# A nanobody against a DUF4911 domain-containing protein

A phenylalanine on a helix was the landmark of this site on a DUF4911 domain-containing protein from a Deltaproteobacteria bacterium. The binder was a nanobody (VHH), numbered here sequentially along its chain. All structures and changes in binding were computed, and none was confirmed by measurement.

Target sequence: MVVTRRVTDVVPIYLALPPREIAYVKFVFESYEGVAVVRTLDRHAAHLVVLVAPDFEADARAVVRSLAGEGACAETGPPAGFDGDWLGPED

Starting nanobody: QVQLQESGGGLVQAGGSLRLSCAASGSSISGYDVGWYRQAPGKEREFVAGITKYGEPVYADSVKGRFTISRDNDTVYLQMNSLKPEDTAVYYCAAHLWSYGPYGEHRSYWGQGTQVTVSS

A model of the two together, with the target as the first chain:
Amino acid sequence: MVVTRRVTDVVPIYLALPPREIAYVKFVFESYEGVAVVRTLDRHAAHLVVLVAPDFEADARAVVRSLAGEGACAETGPPAGFDGDWLGPED
Amino acid sequence: QVQLQESGGGLVQAGGSLRLSCAASGSSISGYDVGWYRQAPGKEREFVAGITKYGEPVYADSVKGRFTISRDNDTVYLQMNSLKPEDTAVYYCAAHLWSYGPYGEHRSYWGQGTQVTVSS
Repeated sequence: MVVTRRVTDVVPIYLALPPREIAYVKFVFESYEGVAVVRTLDRHAAHLVVLVAPDFEADARAVVRSLAGEGACAETGPPAGFDGDWLGPED
Repeated sequence: QVQLQESGGGLVQAGGSLRLSCAASGSSISGYDVGWYRQAPGKEREFVAGITKYGEPVYADSVKGRFTISRDNDTVYLQMNSLKPEDTAVYYCAAHLWSYGPYGEHRSYWGQGTQVTVSS
């Protein structure tokens, strides 16, 4: 099933962080019921994606700003070549 | 204001167990997310385990399978089994108020810490 990863269905926020912070960041986002799902993209390089329900984008970005202010993570763009589907043809 | 007091630390041999408690006074923490953190000399403080206001536990990879976090209203427990010398640190609990929304409040209250020393 391919529908679950469409950008229009969720808002992805990509994070880079030290491996030791992965559990902490998941803990923070799990404290907000129904706002986001956190997925590990690369366990060794400690890249995460936060998949945010569209109605909660402002809330999730506030959480990311708070975490970045603590030095726990940094927001990045989509990793080069990570999800090739975002480079698909535009028609 | 929330005031937290850790207890249950001490000296234990490798392979042993300790149970840490984080007790709140002044105000209830039943609506707070509570985390355990540790800091060894010369190292940065690191997240060990947390339990959300909904009761969902989260563990750092280094303690998964050995530590169990639980909560009982205004007290949070960390059961630490199969302790290793690498677990030696001061352990802190923190109660977090992480509200969402554009005007959400992000506030944390920290305990004073309890020493855990694991000898080989």

That landmark was the target's Phe27, and the binder's Asp33, Phe47, Thr52, Val58, His96 and Trp98 initially packed on it. Each round mutated the baseline, meaning the best design so far, and was compared with it.

## CDR1, CDR2 and the helix face

Round 1 tried Gly50→Arg, and the model expected binding to fall sharply. This CDR2 glycine had only grazed target Phe27, and the variant had no reliable pose. A long, charged side chain probably could not fit where there had been none.

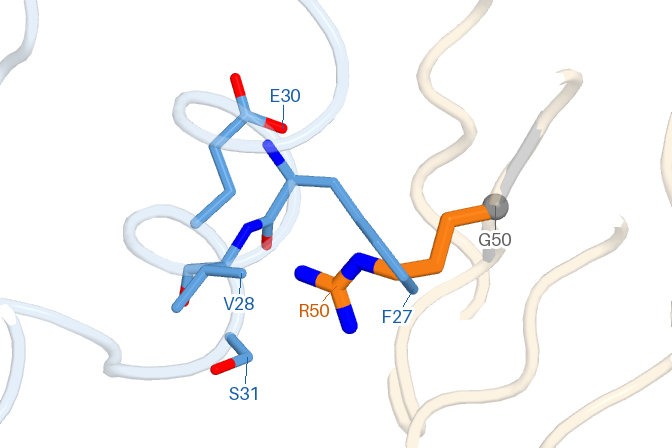
Gly50→Arg overlaid on the earlier pose near target Phe27, Val28, Glu30 and Ser31, with the old side chain gray, the new one orange and target residues blue. Only one of the repeated predictions is pictured each time, with dashes for its possible hydrogen bonds; only those that persist from model to model count as bonds in the text.

In round 2, predicted binding after Tyr54→Trp was on par with the baseline, which stayed. The CDR2 tyrosine had packed on target Glu33, whereas tryptophan only brushed Glu30 and Ser31. Binder Asp33 gained a hydrogen bond to target Ser31 as binder Lys53 lost one to its backbone. The larger ring brought no apparent benefit.

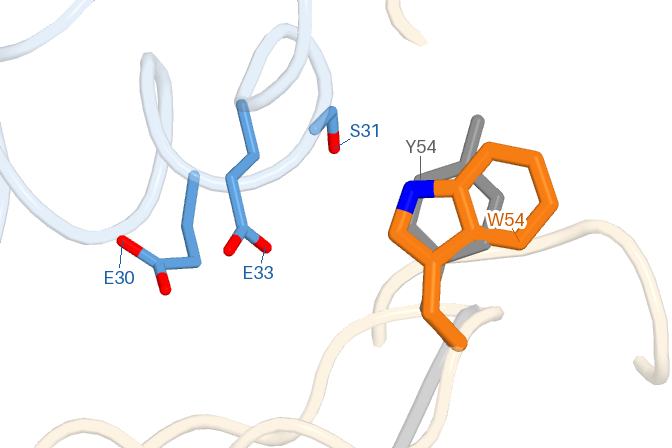
Tyr54→Trp with target Glu30, Ser31 and Glu33.

Round 3 flagged Glu56→Lys as a predicted affinity gain. The CDR2 glutamate had sat close to target Glu30, one negative charge beside another. Lysine packed on Glu30 and formed a salt bridge with it, presumably turning repulsion into attraction. Lys56 entered the baseline.

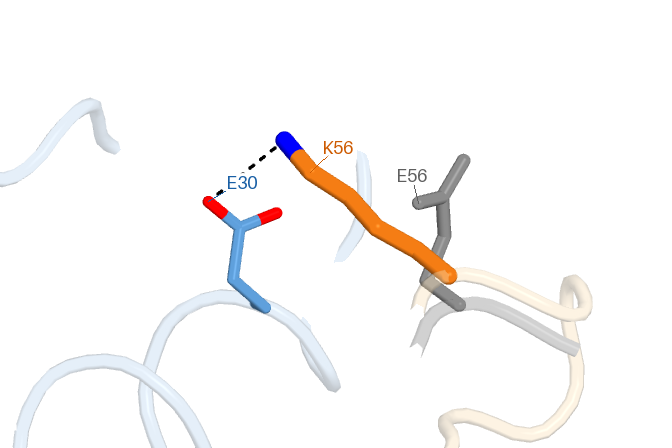
Glu56→Lys with target Glu30.

Round 4 brought Gly35→Leu, and predicted affinity was severely compromised. This CDR1 glycine had also lain at the edge of target Phe27, and leucine left the docking uncertain. Leucine often suits an aromatic neighbour, so space was the likely problem.

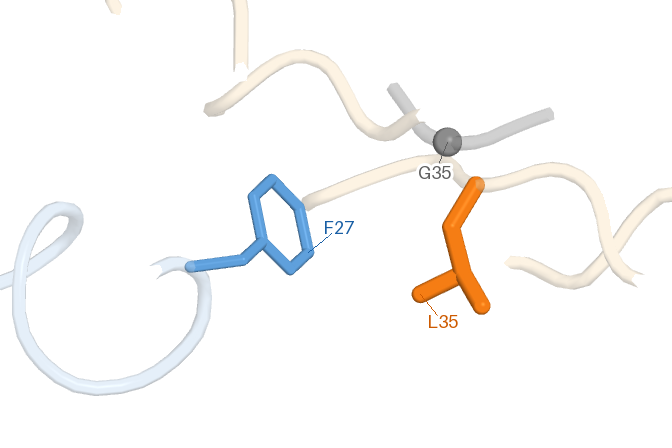
Gly35→Leu with target Phe27.

## Between Phe27 and Tyr32 of the target

With Trp98→Ile in round 5, the binder was predicted to grip the target worse. The CDR3 tryptophan had spanned target Phe27, Val28, Ser31 and Tyr32, but isoleucine reached only Tyr32. A compact, branched side chain apparently could not replace the broad indole ring.

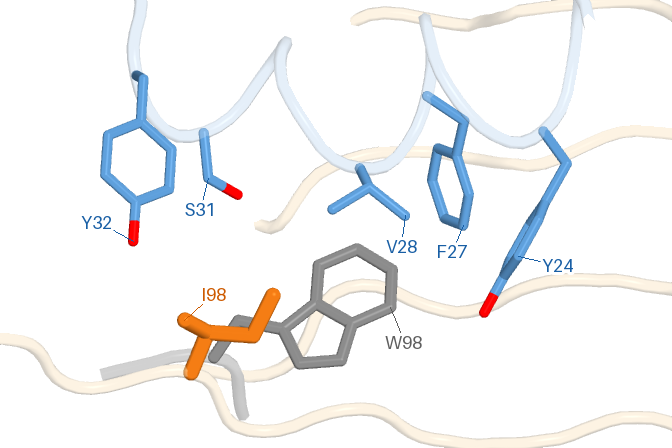
Trp98→Ile with target Tyr24, Phe27, Val28, Ser31 and Tyr32.

For Gly35→Glu in round 6, the model expected a steep drop in binding. The glycine's light touch on target Phe27 again gave way to an unresolved pose. Since both a greasy and a charged replacement had this effect, crowding seemed the common cause.

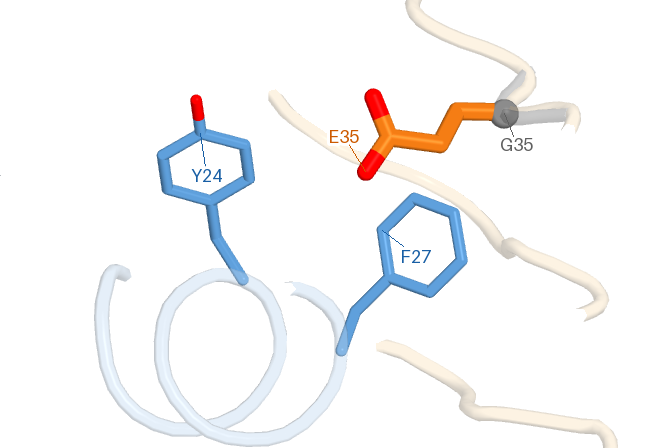
Gly35→Glu overlaid on the earlier pose near target Tyr24 and Phe27.

After Asp33→Arg in round 7, computed binding was far worse than the baseline's. Arginine kept this CDR1 position's packing on target Phe27 and Ser31 and added hydrogen bonds to Ser31 and its backbone. However, binder Thr52 lost target Phe27 and Glu30, and binder Lys53 lost its bond to the Ser31 backbone. Arginine may have displaced CDR2, though the contacts did not fully explain so large a loss.

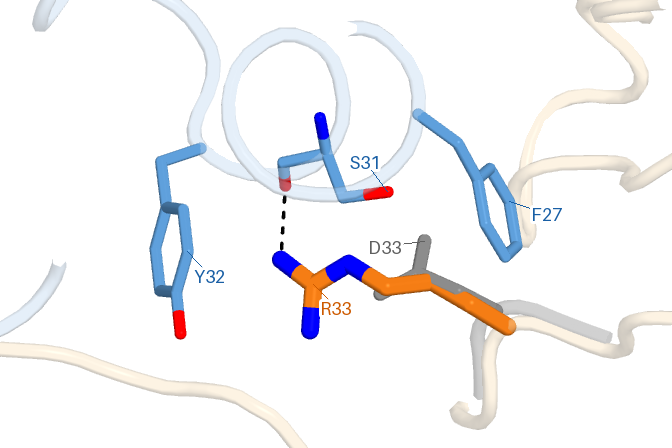
Asp33→Arg with target Phe27, Ser31 and Tyr32.

## Along CDR3

In round 8, Pro102→Gly was flagged as probably neutral for predicted affinity, and proline stayed. Both residues barely reached target Ala62, so the rigid ring seemed to matter little in this version of the loop.

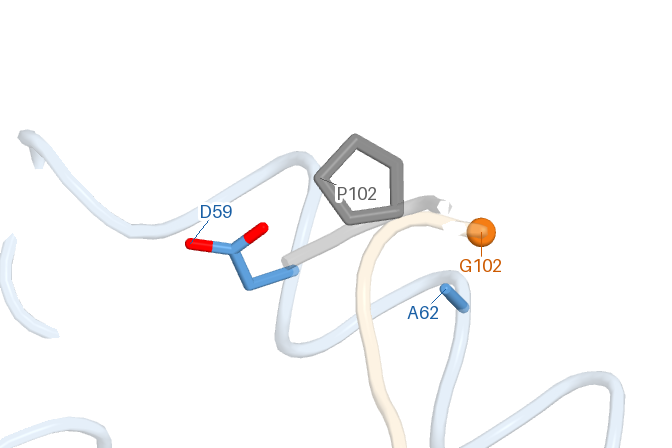
Pro102→Gly with target Asp59 and Ala62.

Round 9 tested His106→Arg, and predicted affinity improved. Histidine had bonded to target Ser66 in the starting model but had no stable partner by this point. Arginine packed on and hydrogen-bonded to Ser66 and formed a salt bridge with target Glu70. Its reach and positive charge probably suited this acidic edge, and it was carried forward.

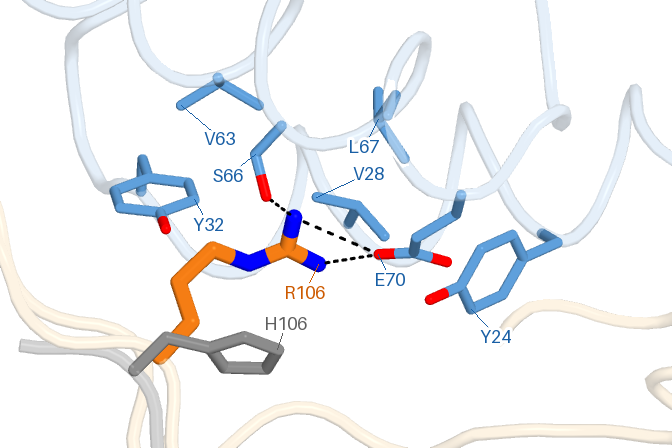
His106→Arg with target residues including Tyr24, Ser66 and Glu70.

With Lys56→Glu + Tyr100→Asp + Arg106→His in round 10, the modelled grip weakened. The two reversions removed the salt bridges to target Glu30 and Glu70. Tyr100 had packed on target Tyr32 and Val35 and bonded to the Glu33 backbone, while aspartate held no lasting contact. Undoing the earlier gains could have explained the loss, so Asp100 could not be judged separately.

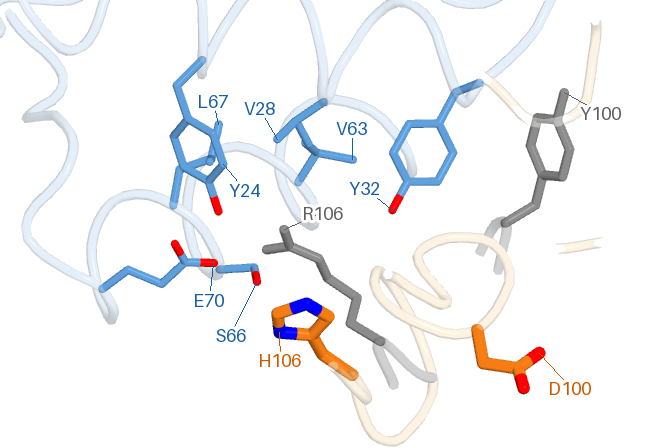
Arg106→His and Tyr100→Asp with target residues including Tyr32, Ser66 and Glu70.

For His96→Thr in round 11, the model expected binding to fall. Histidine had packed on target Phe27, and the shorter threonine had no steady partner. Binder Trp98 also left Phe27, although it picked up target Val63. Thinner cover over the phenyl ring was a plausible cause.

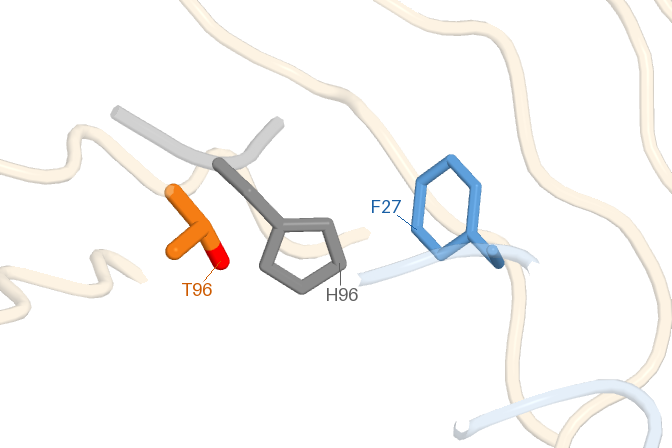
His96→Thr with target Phe27.

## CDR2 beside the target's Phe27

Predicted binding after Gly50→Ile in round 12 was much worse than the baseline's. Where glycine had skimmed target Phe27, isoleucine gave no trustworthy pose. This suggested that the trouble with arginine had not been charge alone.

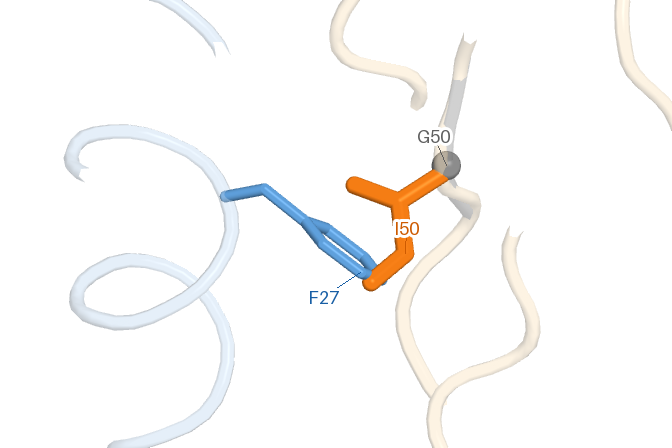
Gly50→Ile overlaid on the earlier pose near target Phe27.

Round 13 flagged Thr52→Ala + Lys56→His + Pro102→Ala as a predicted affinity loss. Ala52 kept target Glu30 but lost Phe27. His56 still packed on Glu30 but exchanged the salt bridge for a hydrogen bond to target Glu33. In CDR3, Ala102 lost proline's faint touch on target Asp59 and Ala62. Reduced packing and charge pairing may both have contributed, but no mutation was isolated.

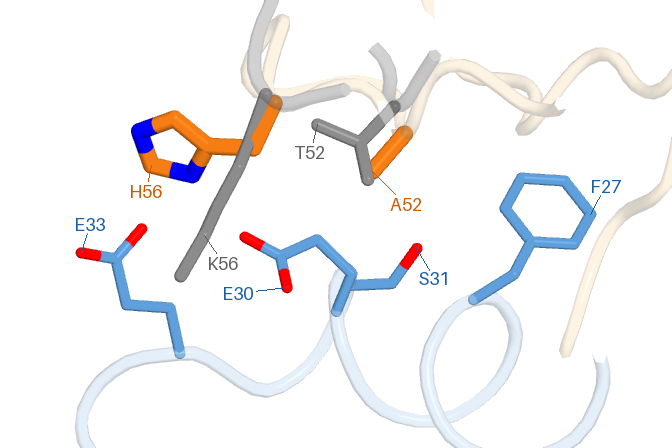
Thr52→Ala and Lys56→His with target Phe27, Glu30, Ser31 and Glu33.

With Gly50→Pro in round 14, predicted affinity was badly compromised. No dependable pose emerged to show what became of the glancing contact with target Phe27. Proline restricts the backbone, but like arginine and isoleucine it also added bulk, the simplest shared explanation.

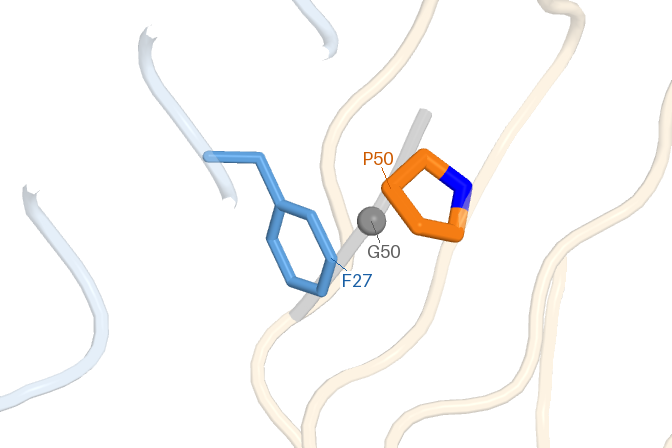
Gly50→Pro with target Phe27.

With Ile51→Met in round 15, the binder was expected to grip about as well as the baseline, which was kept. Either residue only skirted target Phe27, and binder Thr52 added packing on target Ser31. Position 51 usually faces a nanobody's core, which may explain why a hydrophobic swap mattered little.

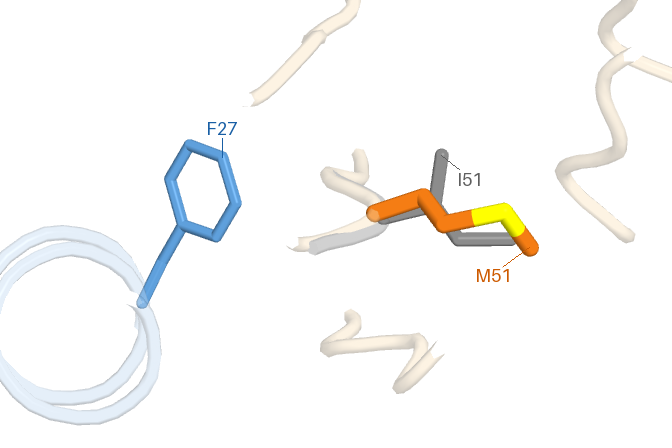
Ile51→Met with target Phe27.

## Around the target's Tyr32 loop

For Tyr100→Gly + Gly101→Val + Arg107→Thr in round 16, the model expected binding to rise. In CDR3, Gly100 replaced tyrosine's contacts with a backbone hydrogen bond to target Tyr32. Val101 packed on Tyr32, where glycine had made a backbone bond to target Asp59. Neither residue at 107 had a steady partner.

Elsewhere, binder Lys53 gained packing on target Tyr32, and both it and binder Asp33 gained hydrogen bonds to target Ser31. Binder Trp98 lost target Phe27, and binder Arg106 lost target Ser66. The loop seemed to have resettled around Tyr32, though no single mutation could be credited. All three joined the baseline.

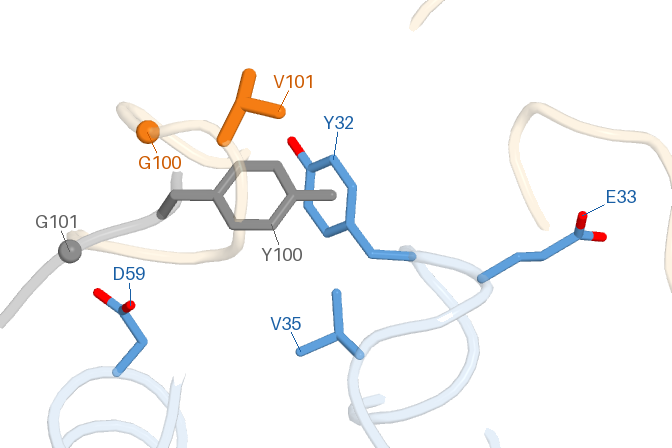
Tyr100→Gly and Gly101→Val with target Tyr32, Glu33, Val35 and Asp59.

In round 17, computed binding after Tyr54→Phe matched the baseline, and tyrosine stayed. Packing on target Glu33 gave way to marginal contact with Ser31 and Tyr32. As with tryptophan, the Glu33 contact appeared dispensable.

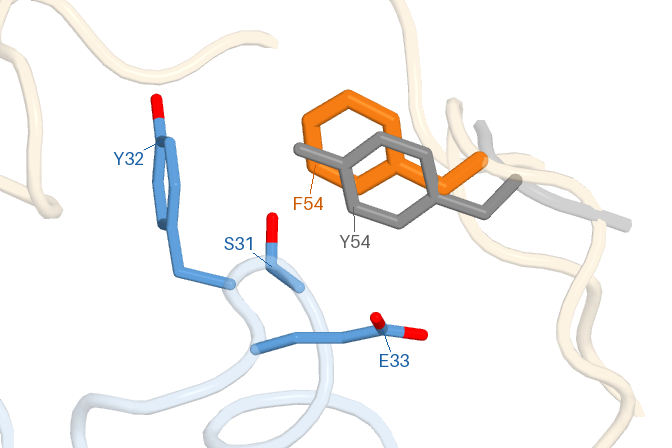
Tyr54→Phe with target Ser31, Tyr32 and Glu33.

Round 18 flagged Gly35→Glu + Gly50→Asn + Tyr54→Trp as a large predicted affinity loss. The glycines had bordered target Phe27 and tyrosine had packed on target Glu33, but the variant could not be placed with confidence. On earlier baselines, Glu35 alone had been similarly disruptive and Trp54 neutral. Glu35 was therefore probably sufficient, leaving the effect of Asn50 unknown.

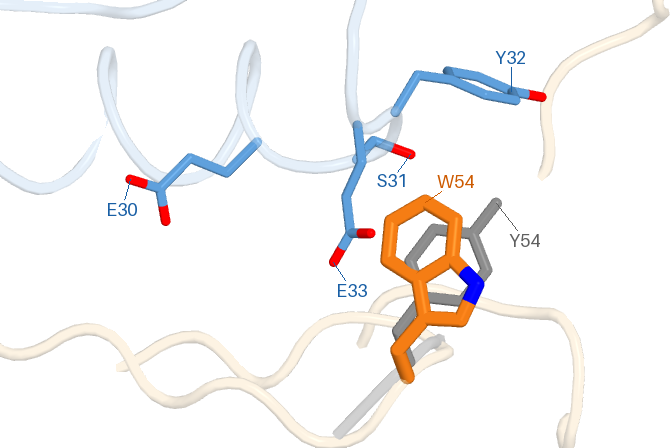
Tyr54→Trp overlaid on the earlier pose near target Glu30, Ser31, Tyr32 and Glu33.

## The whole interface

The best design came from round 16 and carried Glu56→Lys + Tyr100→Gly + Gly101→Val + His106→Arg + Arg107→Thr. It was predicted to bind far better than the start, with a confidently modelled interface.

Final nanobody: QVQLQESGGGLVQAGGSLRLSCAASGSSISGYDVGWYRQAPGKEREFVAGITKYGKPVYADSVKGRFTISRDNDTVYLQMNSLKPEDTAVYYCAAHLWSGVPYGERTSYWGQGTQVTVSS

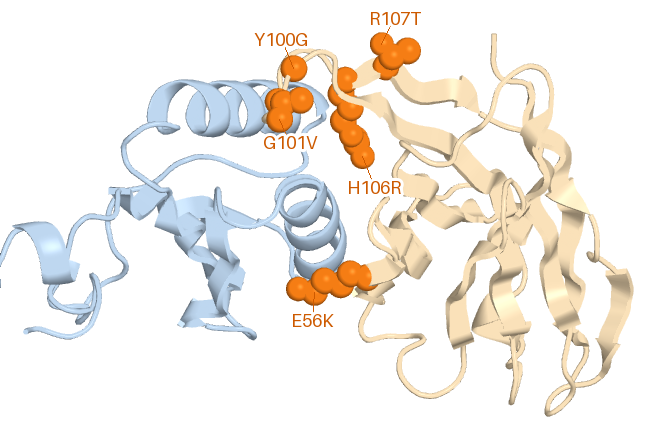
The final complex, with the target pale blue, the binder pale orange and side chains that differ from the start as orange spheres.

In this design, binder Tyr37 and Phe47 packed on target Tyr24, while binder Asp33, Phe47, Val58 and His96 covered target Phe27. Binder Pro102 and Tyr103 packed on target Tyr32, Val35 and Asp59. Binder Arg106 now hydrogen-bonded to target Tyr24, so its earlier partners were not fixed requirements.

The predictions favored close packing on the target's Phe27 and Tyr32, with a broad aromatic at binder position 98 and histidine over threonine at 96. They favored lysine at binder position 56, opposite target Glu30, and arginine at 106. Gly100 and Val101 were favored as a set with Thr107, while binder positions 51 and 54 tolerated conservative swaps. The predictions argued against an acid facing target Glu30, against arginine in place of binder Asp33, and above all against adding side chains at binder Gly35 and Gly50, which appeared to leave room for the target's Phe27.